# Mutating an antibody Fv against an Actinomycetes ASCH domain-containing protein

Target sequence: MWEGYEPLVRGGVKLQTIRVDDPFVPGPVVIFFEMSSGEVVEIPAVVTAVVSMRRDELTEEIARKDGFASLAEVQAALSRHYPGLSEQARVEVVSYRLAS

Starting Fv (chains H: and L:, each numbered sequentially; target residues take no prefix): VH: EVQLLESGGGLVQPGGSLRLSCAASGFTFRRSGLSWVRQAPGKGLEWVSSIFLSGTTIYYADSVKGRFTISRDNSKNTLYLQMNSLRAEDTAVYYCARLERDYGMIGGPLDVWGQGTTVTVSS VL: QAVLTQPASLSASPGASASLTCTLRSGIKAGDIVIYWYQQKPGSPPQYLLRYYDDSFKQQGSGVPSRFSGSKDASANAGILLISGLQSEDEADYYCMIILNYGRVFGGGTKLTVL

A model of the two together, with the target as the first chain:
């Protein structure tokens, strides 16, 4: 996961991640961040839901749970991470909670 | 070619110690989670321990907590299992296995297995 | 009570189907957890076969034939490995696994004999 998201995930602001092509299943996972320093930060979590939808079906609520201020910012981030991704492309909204 | 190769098994007396190694090749070791799984003669599989990328997130089976220590050296692409206070019930083939990884998260099955190394604890 | 219970053995004929069950103990609902399956042939390490949560969230291991499939029986609180079109090379030990609190728990295994 990109290192800029680490504070949002650790702080409980980013409770979802949006993926293309490799859907998770519910259960225990370790979220990891490869920091520019070369260190790896690891956060234990539990995937609670996986919802497949089209990119154009994403909502403002999903954007907030993904740690963005708006849907427009989510759509811009998807274009940066997945250049050329169609608005009709299927994406996976992966919800999680941090393990206590 | 993805490979995991265990070594360091042998005959040891109860109360003794042994260190197992698992040499990895054909994949980016530092970006993979790893586990030890054992199988007593004629018995089923038993998970022993898992270690994640940094070496700081570690889980043990209750049967080995306090006696076994999992570790990794990312510069040598090697996983270790230090086994102390060995008992007869620790007699098994010990497998090294890779945790499946997905983008940004590690969990799920053990998708690549080594051939195993045999530990016999006997007086 | 064991966390996962599998029958010790099962026999079936070539070309037929075998249903291998993996029963979860009381307190763990089969519908709420991913069930993983492994094959082990004599003298070899285990091999990952597949995982099954439901028909929308399942995955076949690399190179595993489609005649291997997963399902669940909610009334029996069990996962099921279905092997259709049985071949002699399917004779092996089969293990189910779940992930519980970051630990992995295996069933006792089922020896499948193809006669």
């Amino acid at each position: 996961m990109w290192e800029g998201y680490e504070p949002l995930v650790r702080g409980g602001v980013k409770l979802q991640t949006i993926r293309v092509d490799d859907p998770f299943v519910p259960g225990p996972v370790v979220i990891f961040f490869e920091m520019s320093s070369g260190e790896v930060v690891e956060i234990p979590a539990v995937v609670t839901a996986v919802v497949s939808m089209r990119r154009d079906e994403l909502t403002e609520e999903i954007a907030r749970k993904d740690g963005f201020a708006s849907l427009a910012e989510v759509q811009a981030a998807l274009s940066r991470h997945y250049p050329g991704l169609s608005e009709q492309a299927r994406v996976e909204v992966v919800s999680y909670r941090l393990a206590s | 070619e993805v490979q995991l190769l265990e070594s360091g098994g042998g005959l040891v007396q109860p109360g003794g110690s042994l260190r197992l190694s698992c040499a990895a090749s054909g994949f980016t070791f530092r970006r993979s989670g790893l586990s030890w799984v054992r199988q007593a003669p004629g018995k089923g599989l038993e998970w022993v321990s898992s270690i994640f990328l940094s070496g700081t997130t570690i889980y043990y089976a209750d049967s080995v907590k306090g006696r076994f220590t999992i570790s990794r050296d990312n510069s040598k692409n090697t996983l270790y299992l230090q086994m102390n206070s060995l008992r007869a019930e620790d007699t098994a083939v010990y497998y090294c296995a890779r945790l499946e990884r997905d983008y940004g998260m590690i969990g799920g099955p053990l998708d690549v297995w080594g051939q195993g190394t045999t530990v016999t604890v006997s007086s | 009570q064991a966390v996962l219970t599998q029958p010790a053995s099962l026999s079936a004929s070539p070309g037929a189907s075998a249903s291998l069950t993996c029963t979860l103990r009381s307190g763990i609902k089969a519908g709420d957890i991913v069930i993983y399956w492994y094959q082990q042939k004599p003298g070899s390490p285990p091999q990952y076969l597949l995982r099954y949560y439901d028909d929308s969230f399942k995955q076949q291991g690399s190179g595993v034939p489609s005649r291997f499939s997963g399902s669940k029986d909610a009334s029996a609180n069990a996962g099921i490995l279905l092997i259709s079109g049985l071949q002699s090379e399917d004779e092996a030990d089969y293990y189910c696994m779940i992930i519980l609190n970051y630990g992995r728990v295996f069933g006792g295994g089922t020896k499948l004999t193809v006669l």

All structures and binding effects were computed, not measured.

## Candidate 1: H:I106Y

H:I106Y appeared detrimental to predicted binding. In CDR-H3, H:Ile106 had lain against the target's Phe32 and shared a backbone hydrogen bond with Val30. The variant could not be placed reliably, perhaps because tyrosine was too bulky beside that strand. The starting design remained the running best.

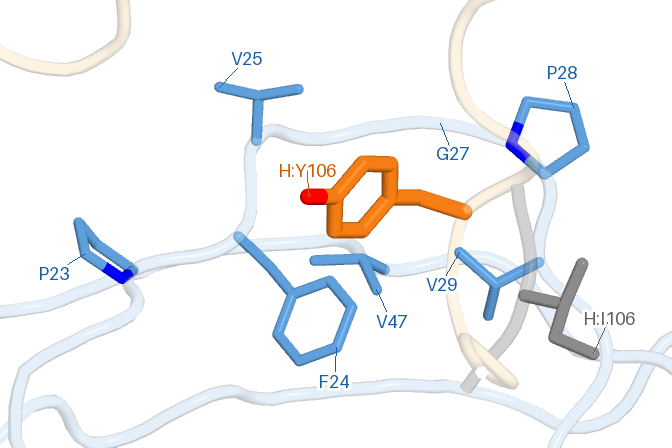
H:I106Y overlaid on the earlier pose near Phe24 and Val29, with the old side chain gray, the new one orange and target residues blue. These views use one predicted model apiece and draw its polar contacts as dashes; a bond that most other predictions lack is treated as absent in the text.

## Candidate 2: H:F52L, H:G104L

For this variant, predicted affinity fell relative to the running best. H:Phe52 in CDR-H2 had rested on Val30, while H:Gly104 in CDR-H3 had paired with Phe32 backbone to backbone. No dependable pose emerged, and the pair was dropped with the cause unresolved.

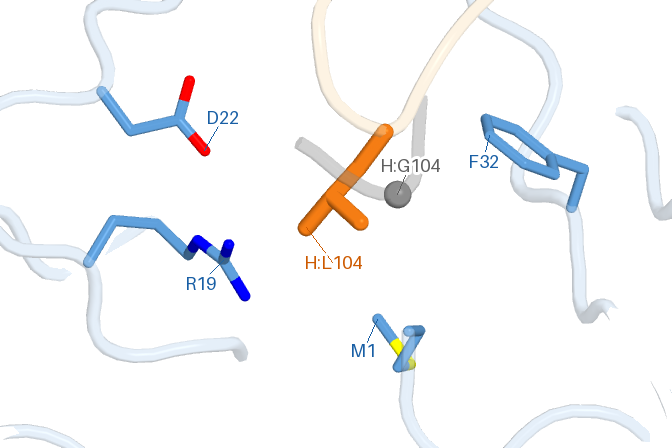
H:G104L near Met1, Arg19 and Phe32.

## Candidate 3: H:Y59R, H:M105T, L:R51E, L:I99L

Modelled affinity following these mutations turned out far lower. H:Met105 had nestled among Phe24, Val29, Ile31 and Tyr96, and L:Ile99 against Pro28. H:Tyr59 had only grazed Pro44, and framework residue L:Arg51 had no lasting contact. The rejected variant's pose was uncertain, but a short, polar threonine plausibly filled methionine's hydrophobic site poorly.

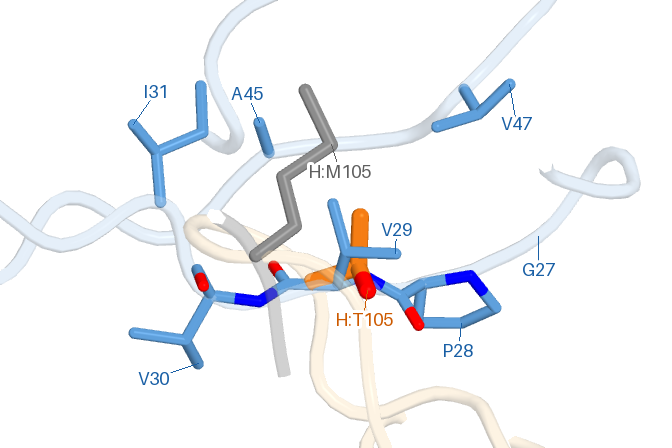
H:M105T overlaid on the earlier pose near Val29 and Ile31.

## Candidate 4: H:L53F, H:T56K, H:G104Y, H:G107M

These mutations appeared inconsequential for predicted binding and were not kept. H:Phe53 preserved leucine's contacts with Phe32, Val40 and Glu42, while H:Lys56 lost a marginal touch on Glu42. H:Tyr104 kept its backbone bond and added packing against Met1, Arg19 and Phe32, and H:Met107 reached Pro28 and Val29. Losses elsewhere, including the H:Tyr103 hydrogen bond to Arg19, may have offset the gains.

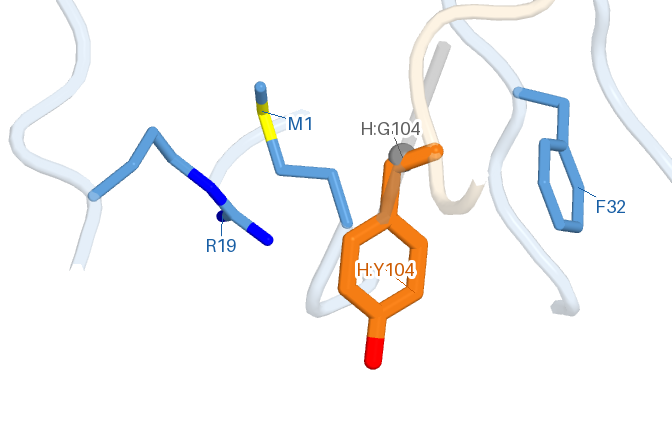
H:G104Y with Met1, Arg19 and Phe32.

## Candidate 5: H:R101L, H:G104A

For this CDR-H3 variant, computed affinity fell, and the running best stood. Both original residues had engaged Phe32, H:Arg101 by packing and H:Gly104 through its backbone. No trustworthy pose explained the loss. Simple crowding at H:104 seemed unlikely, since tyrosine had fitted there in candidate 4.

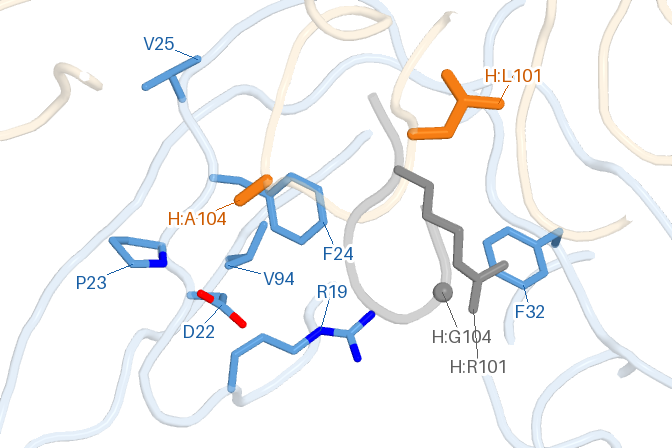
H:G104A and H:R101L overlaid on the earlier pose near Arg19, Asp22 and Phe32.

## Candidate 6: L:I99Q

Predicted affinity following L:I99Q turned out essentially unchanged. Glutamine in CDR-L3 retained the packing against Pro28 and added a hydrogen bond to its backbone, while L:Phe57 lost contact with Val25. The bond may only have repaid the cost of taking an amide out of water. Isoleucine stayed.

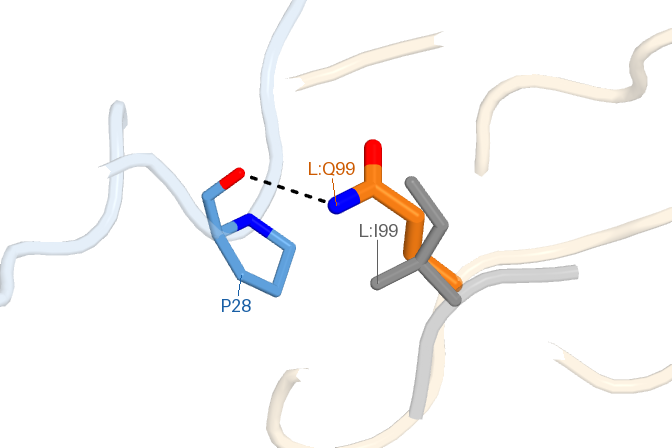
L:I99Q beside Pro28.

## Candidate 7: H:T56Y, H:T57K

This CDR-H2 pair appeared strongly detrimental to predicted binding and was discarded. H:Thr57 had hydrogen-bonded to Glu42, which H:Thr56 merely brushed. Although lysine could in principle pair with glutamate, no reliable pose resulted. The larger side chains may have disturbed a close fit around Glu42.

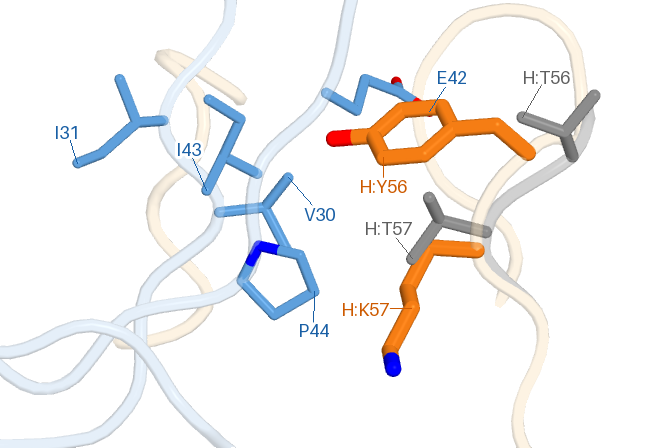
H:T57K and H:T56Y overlaid on the earlier pose near Glu42 and Pro44.

## Candidate 8: H:T56A, H:Y103L, H:I106L, L:Y102F

For this variant, modelled affinity fell. Besides the peripheral H:Thr56, the mutations altered H:Tyr103 on Arg19 and H:Ile106 on Val30 and Phe32. In CDR-L3, L:Tyr102 had covered Pro28, Val29, Val30, Pro44 and Ala99 and hydrogen-bonded to the Val29 and Ala45 backbones. With the new pose uncertain, no single mutation could be blamed, and none was kept.

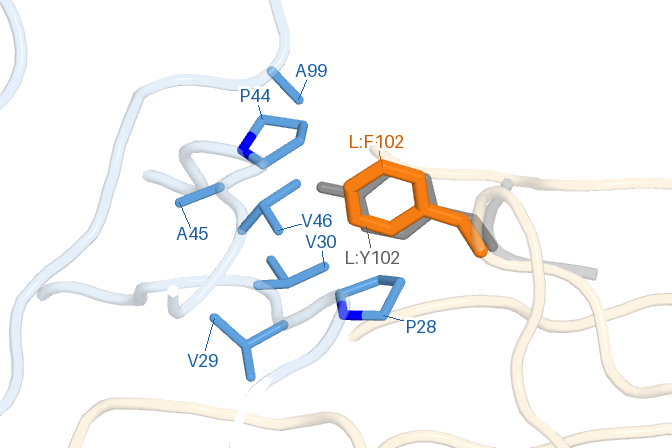
L:Y102F near Pro28, Val29, Pro44 and Ala45.

## Candidate 9: H:R31Y, H:R101Q, H:Y103N, L:Y102D

Computed affinity following these mutations turned out far lower. They removed the CDR-H1 charge that paired with Glu34 and replaced side chains lying against Phe32, Arg19 and the Pro28 patch. The rejected variant had no dependable pose. Losing a salt bridge and bringing aspartate to a hydrophobic surface were both plausible costs.

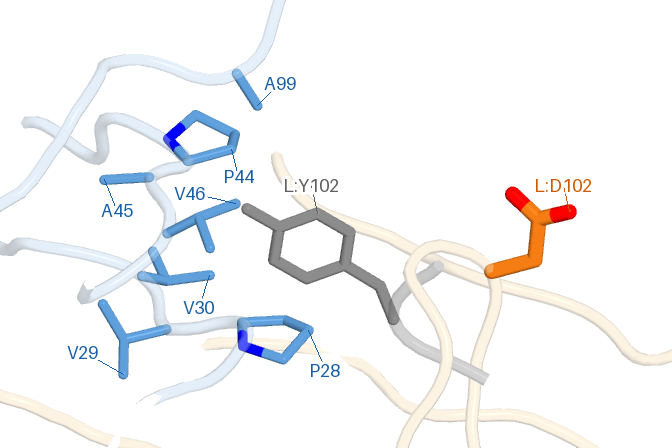
L:Y102D overlaid on the earlier pose near Pro28, Val30 and Pro44.

## Candidate 10: H:D102R, L:Y102F

This pair appeared beneficial to predicted binding and became the running best. In CDR-H3, H:Asp102 had sat close to another negative charge, Asp22. Arginine formed a salt bridge there, hydrogen-bonded to the Pro23 backbone and stayed against Phe24.

L:Phe102 gave up tyrosine's hydrogen bonds and Val30 contact but kept its other packing. Elsewhere, H:Arg30 lost its salt bridge with Glu34. Turning repulsion into attraction offered a likely explanation for the gain, although neither mutation was tested alone.

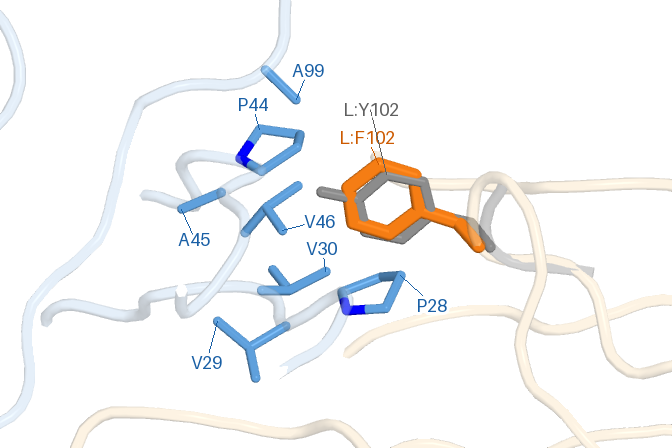
L:Y102F with Pro28, Val29, Pro44 and Ala99.

## Candidate 11: H:R30S, H:Y103G, H:M105F, L:I99L

For this variant, predicted affinity fell relative to the new running best, which stood. H:Phe105 added Met1 and Thr17 to methionine's contacts, L:Leu99 still met Pro28, and H:Ser30 lost only a faint touch on Glu34. H:Gly103, however, surrendered packing against Met1 and Arg19 and the hydrogen bond to Arg19. That loss, perhaps with a looser loop, may have outweighed any gain.

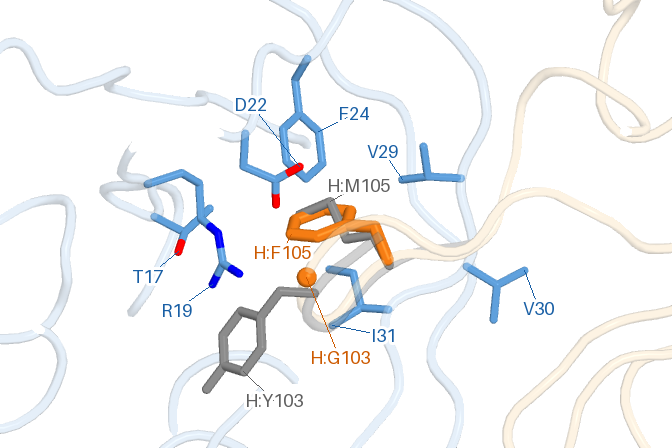
H:M105F and H:Y103G with Thr17, Arg19, Phe24 and Ile31.

## Candidate 12: H:R31S, H:F52L, H:Y59F, L:I99T

Modelled affinity following these mutations turned out much lower, and they were dropped. Serine could not replace the H:Arg31 salt bridge to Glu34, and the side chains covering Val30 and Pro28 both shrank. H:Tyr59 had scarcely reached Pro44. No reliable pose was found, though H:F52L and removal of H:Arg31 had each now featured in two losses.

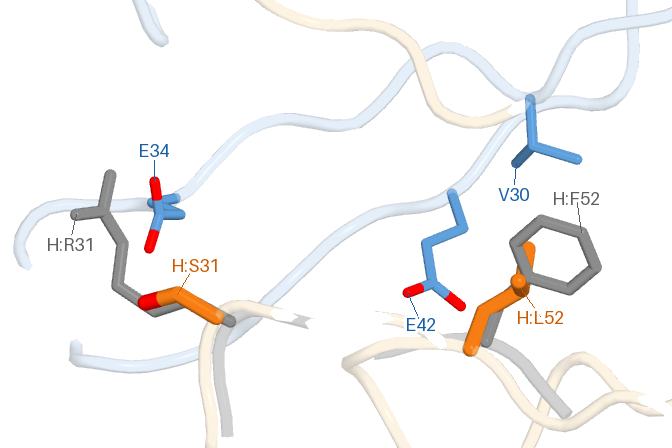
H:F52L and H:R31S near Val30, Glu34 and Glu42.

## Candidate 13: H:M105F, H:I106V, H:G107L, L:V34T

These mutations appeared beneficial to computed binding, and all were carried forward. H:Phe105 kept methionine's hydrophobic partners and extended to Met1, Thr17 and Arg19. H:Val106, beta-branched like isoleucine and so suited to strand pairing, preserved the Val30 bond and Phe32 packing. H:Leu107 settled against Phe24 and Val29, where glycine had offered little.

In CDR-L1, L:Thr34 held on to Val25 and added a hydrogen bond to the Pro26 backbone. Glu34 regained its salt bridge with H:Arg30 and lost one with H:Arg101. Fuller hydrophobic packing probably helped, but the credit belonged to the set.

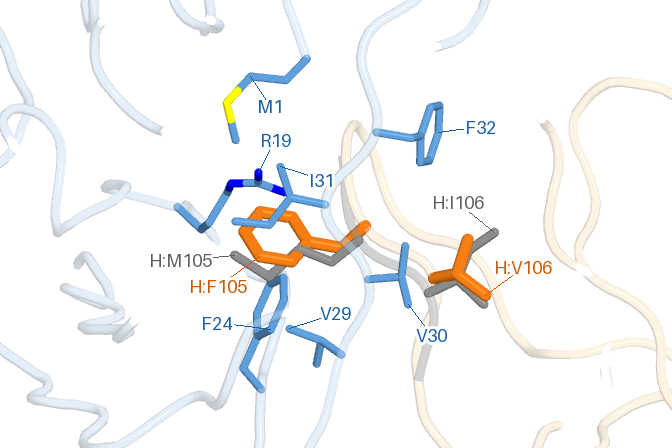
H:M105F and H:I106V with Phe24, Val30, Ile31 and Phe32.

## Candidate 14: H:L53I, H:S54D

For this CDR-H2 variant, predicted affinity fell sharply, and the running best stood. H:Ile53 reproduced leucine's contacts. H:Asp54 kept the backbone bond to Glu42 but traded serine's side-chain hydrogen bond for a negative charge beside that glutamate. Repulsion was the likely cost, though H:Tyr103 also lost hydrogen bonds to Trp2 and Arg19.

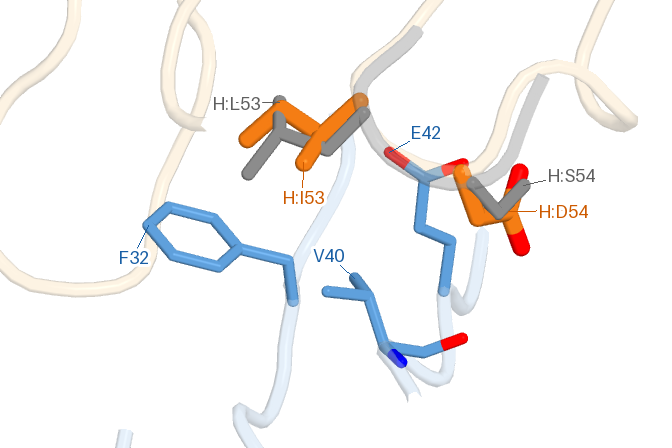
H:L53I and H:S54D with Phe32, Val40 and Glu42.

## Candidate 15: H:L53H, L:Y53V

Computed affinity following this pair turned out far lower. H:Leu53 had lain against Phe32 and Val40, and L:Tyr53 in CDR-L2 against Pro26. The discarded variant could not be placed with confidence. Histidine may have been too polar for leucine's site, or valine too short to cover the proline.

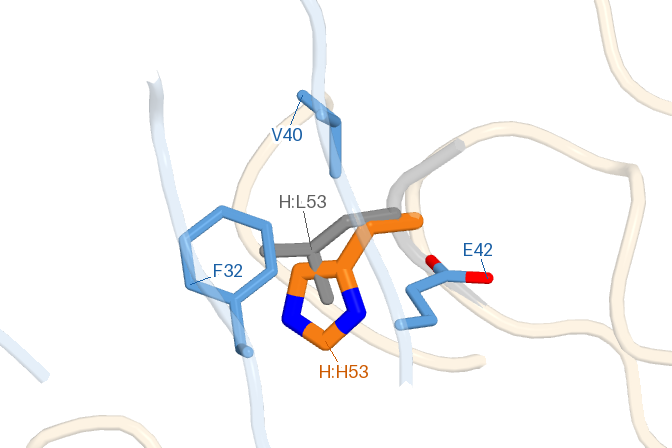
H:L53H near Phe32, Val40 and Glu42.

## Candidate 16: H:F52Y

H:F52Y appeared beneficial to predicted binding and was kept. Tyrosine rested on Val30 as phenylalanine had, with no new hydrogen bond to the target, while H:Ser54 lost its packing against Glu42. The contacts did not explain the gain.

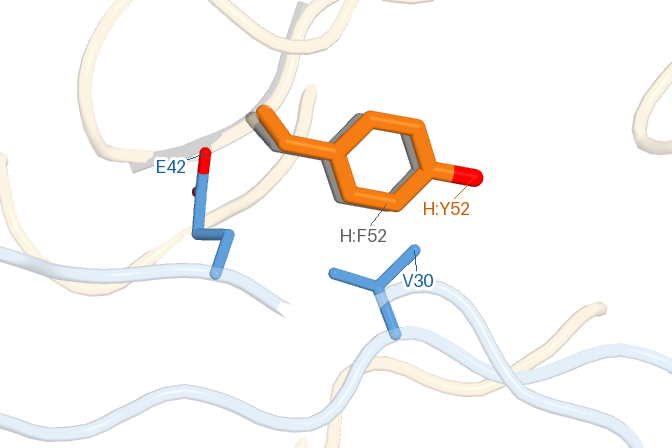
H:F52Y with Val30 and Glu42.

## The resulting design

Candidate 16 was the overall best, with predicted binding far better than the start. It carried H:F52Y, H:D102R, H:M105F, H:I106V, H:G107L, L:V34T and L:Y102F.

Final sequence: VH: EVQLLESGGGLVQPGGSLRLSCAASGFTFRRSGLSWVRQAPGKGLEWVSSIYLSGTTIYYADSVKGRFTISRDNSKNTLYLQMNSLRAEDTAVYYCARLERRYGFVLGPLDVWGQGTTVTVSS VL: QAVLTQPASLSASPGASASLTCTLRSGIKAGDITIYWYQQKPGSPPQYLLRYYDDSFKQQGSGVPSRFSGSKDASANAGILLISGLQSEDEADYYCMIILNFGRVFGGGTKLTVL

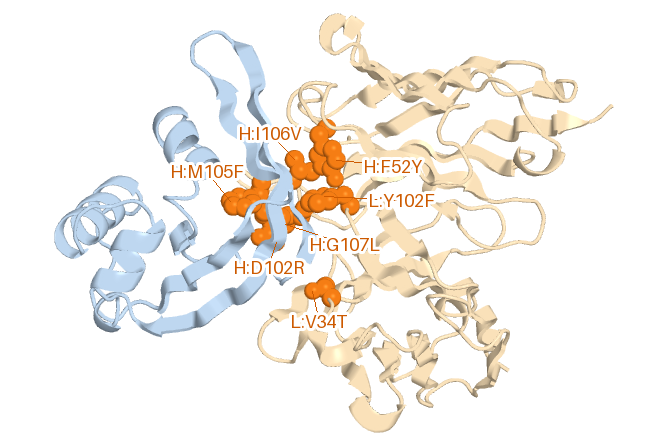
The final complex, with the target pale blue, the binder pale orange and the mutated side chains as orange spheres.

## What the predictions favored

The predictions favored a CDR-H3 that paired its backbone with Val30 and Phe32 and covered the neighboring hydrophobic surface. That meant tyrosine at H:103, a large nonpolar residue at H:105, a compact beta-branched one at H:106 and leucine at H:107. Around this core, they favored tyrosine at H:52, a hydrophobic residue at H:53, and aromatic rings at L:53 and L:102 against the target's prolines.

The acidic residues were best met by arginine at H:102 for Asp22, arginines at H:30 and H:31 for Glu34, and small hydroxyl side chains at H:54 and H:57 for Glu42.

Most mutations came in groups, so most of these preferences were inferences. With that caution, the predictions argued against negative charge beside Asp22 or Glu42, tyrosine at H:106, loss of the ring at H:52 or H:103, and small polar residues at H:105 or L:102.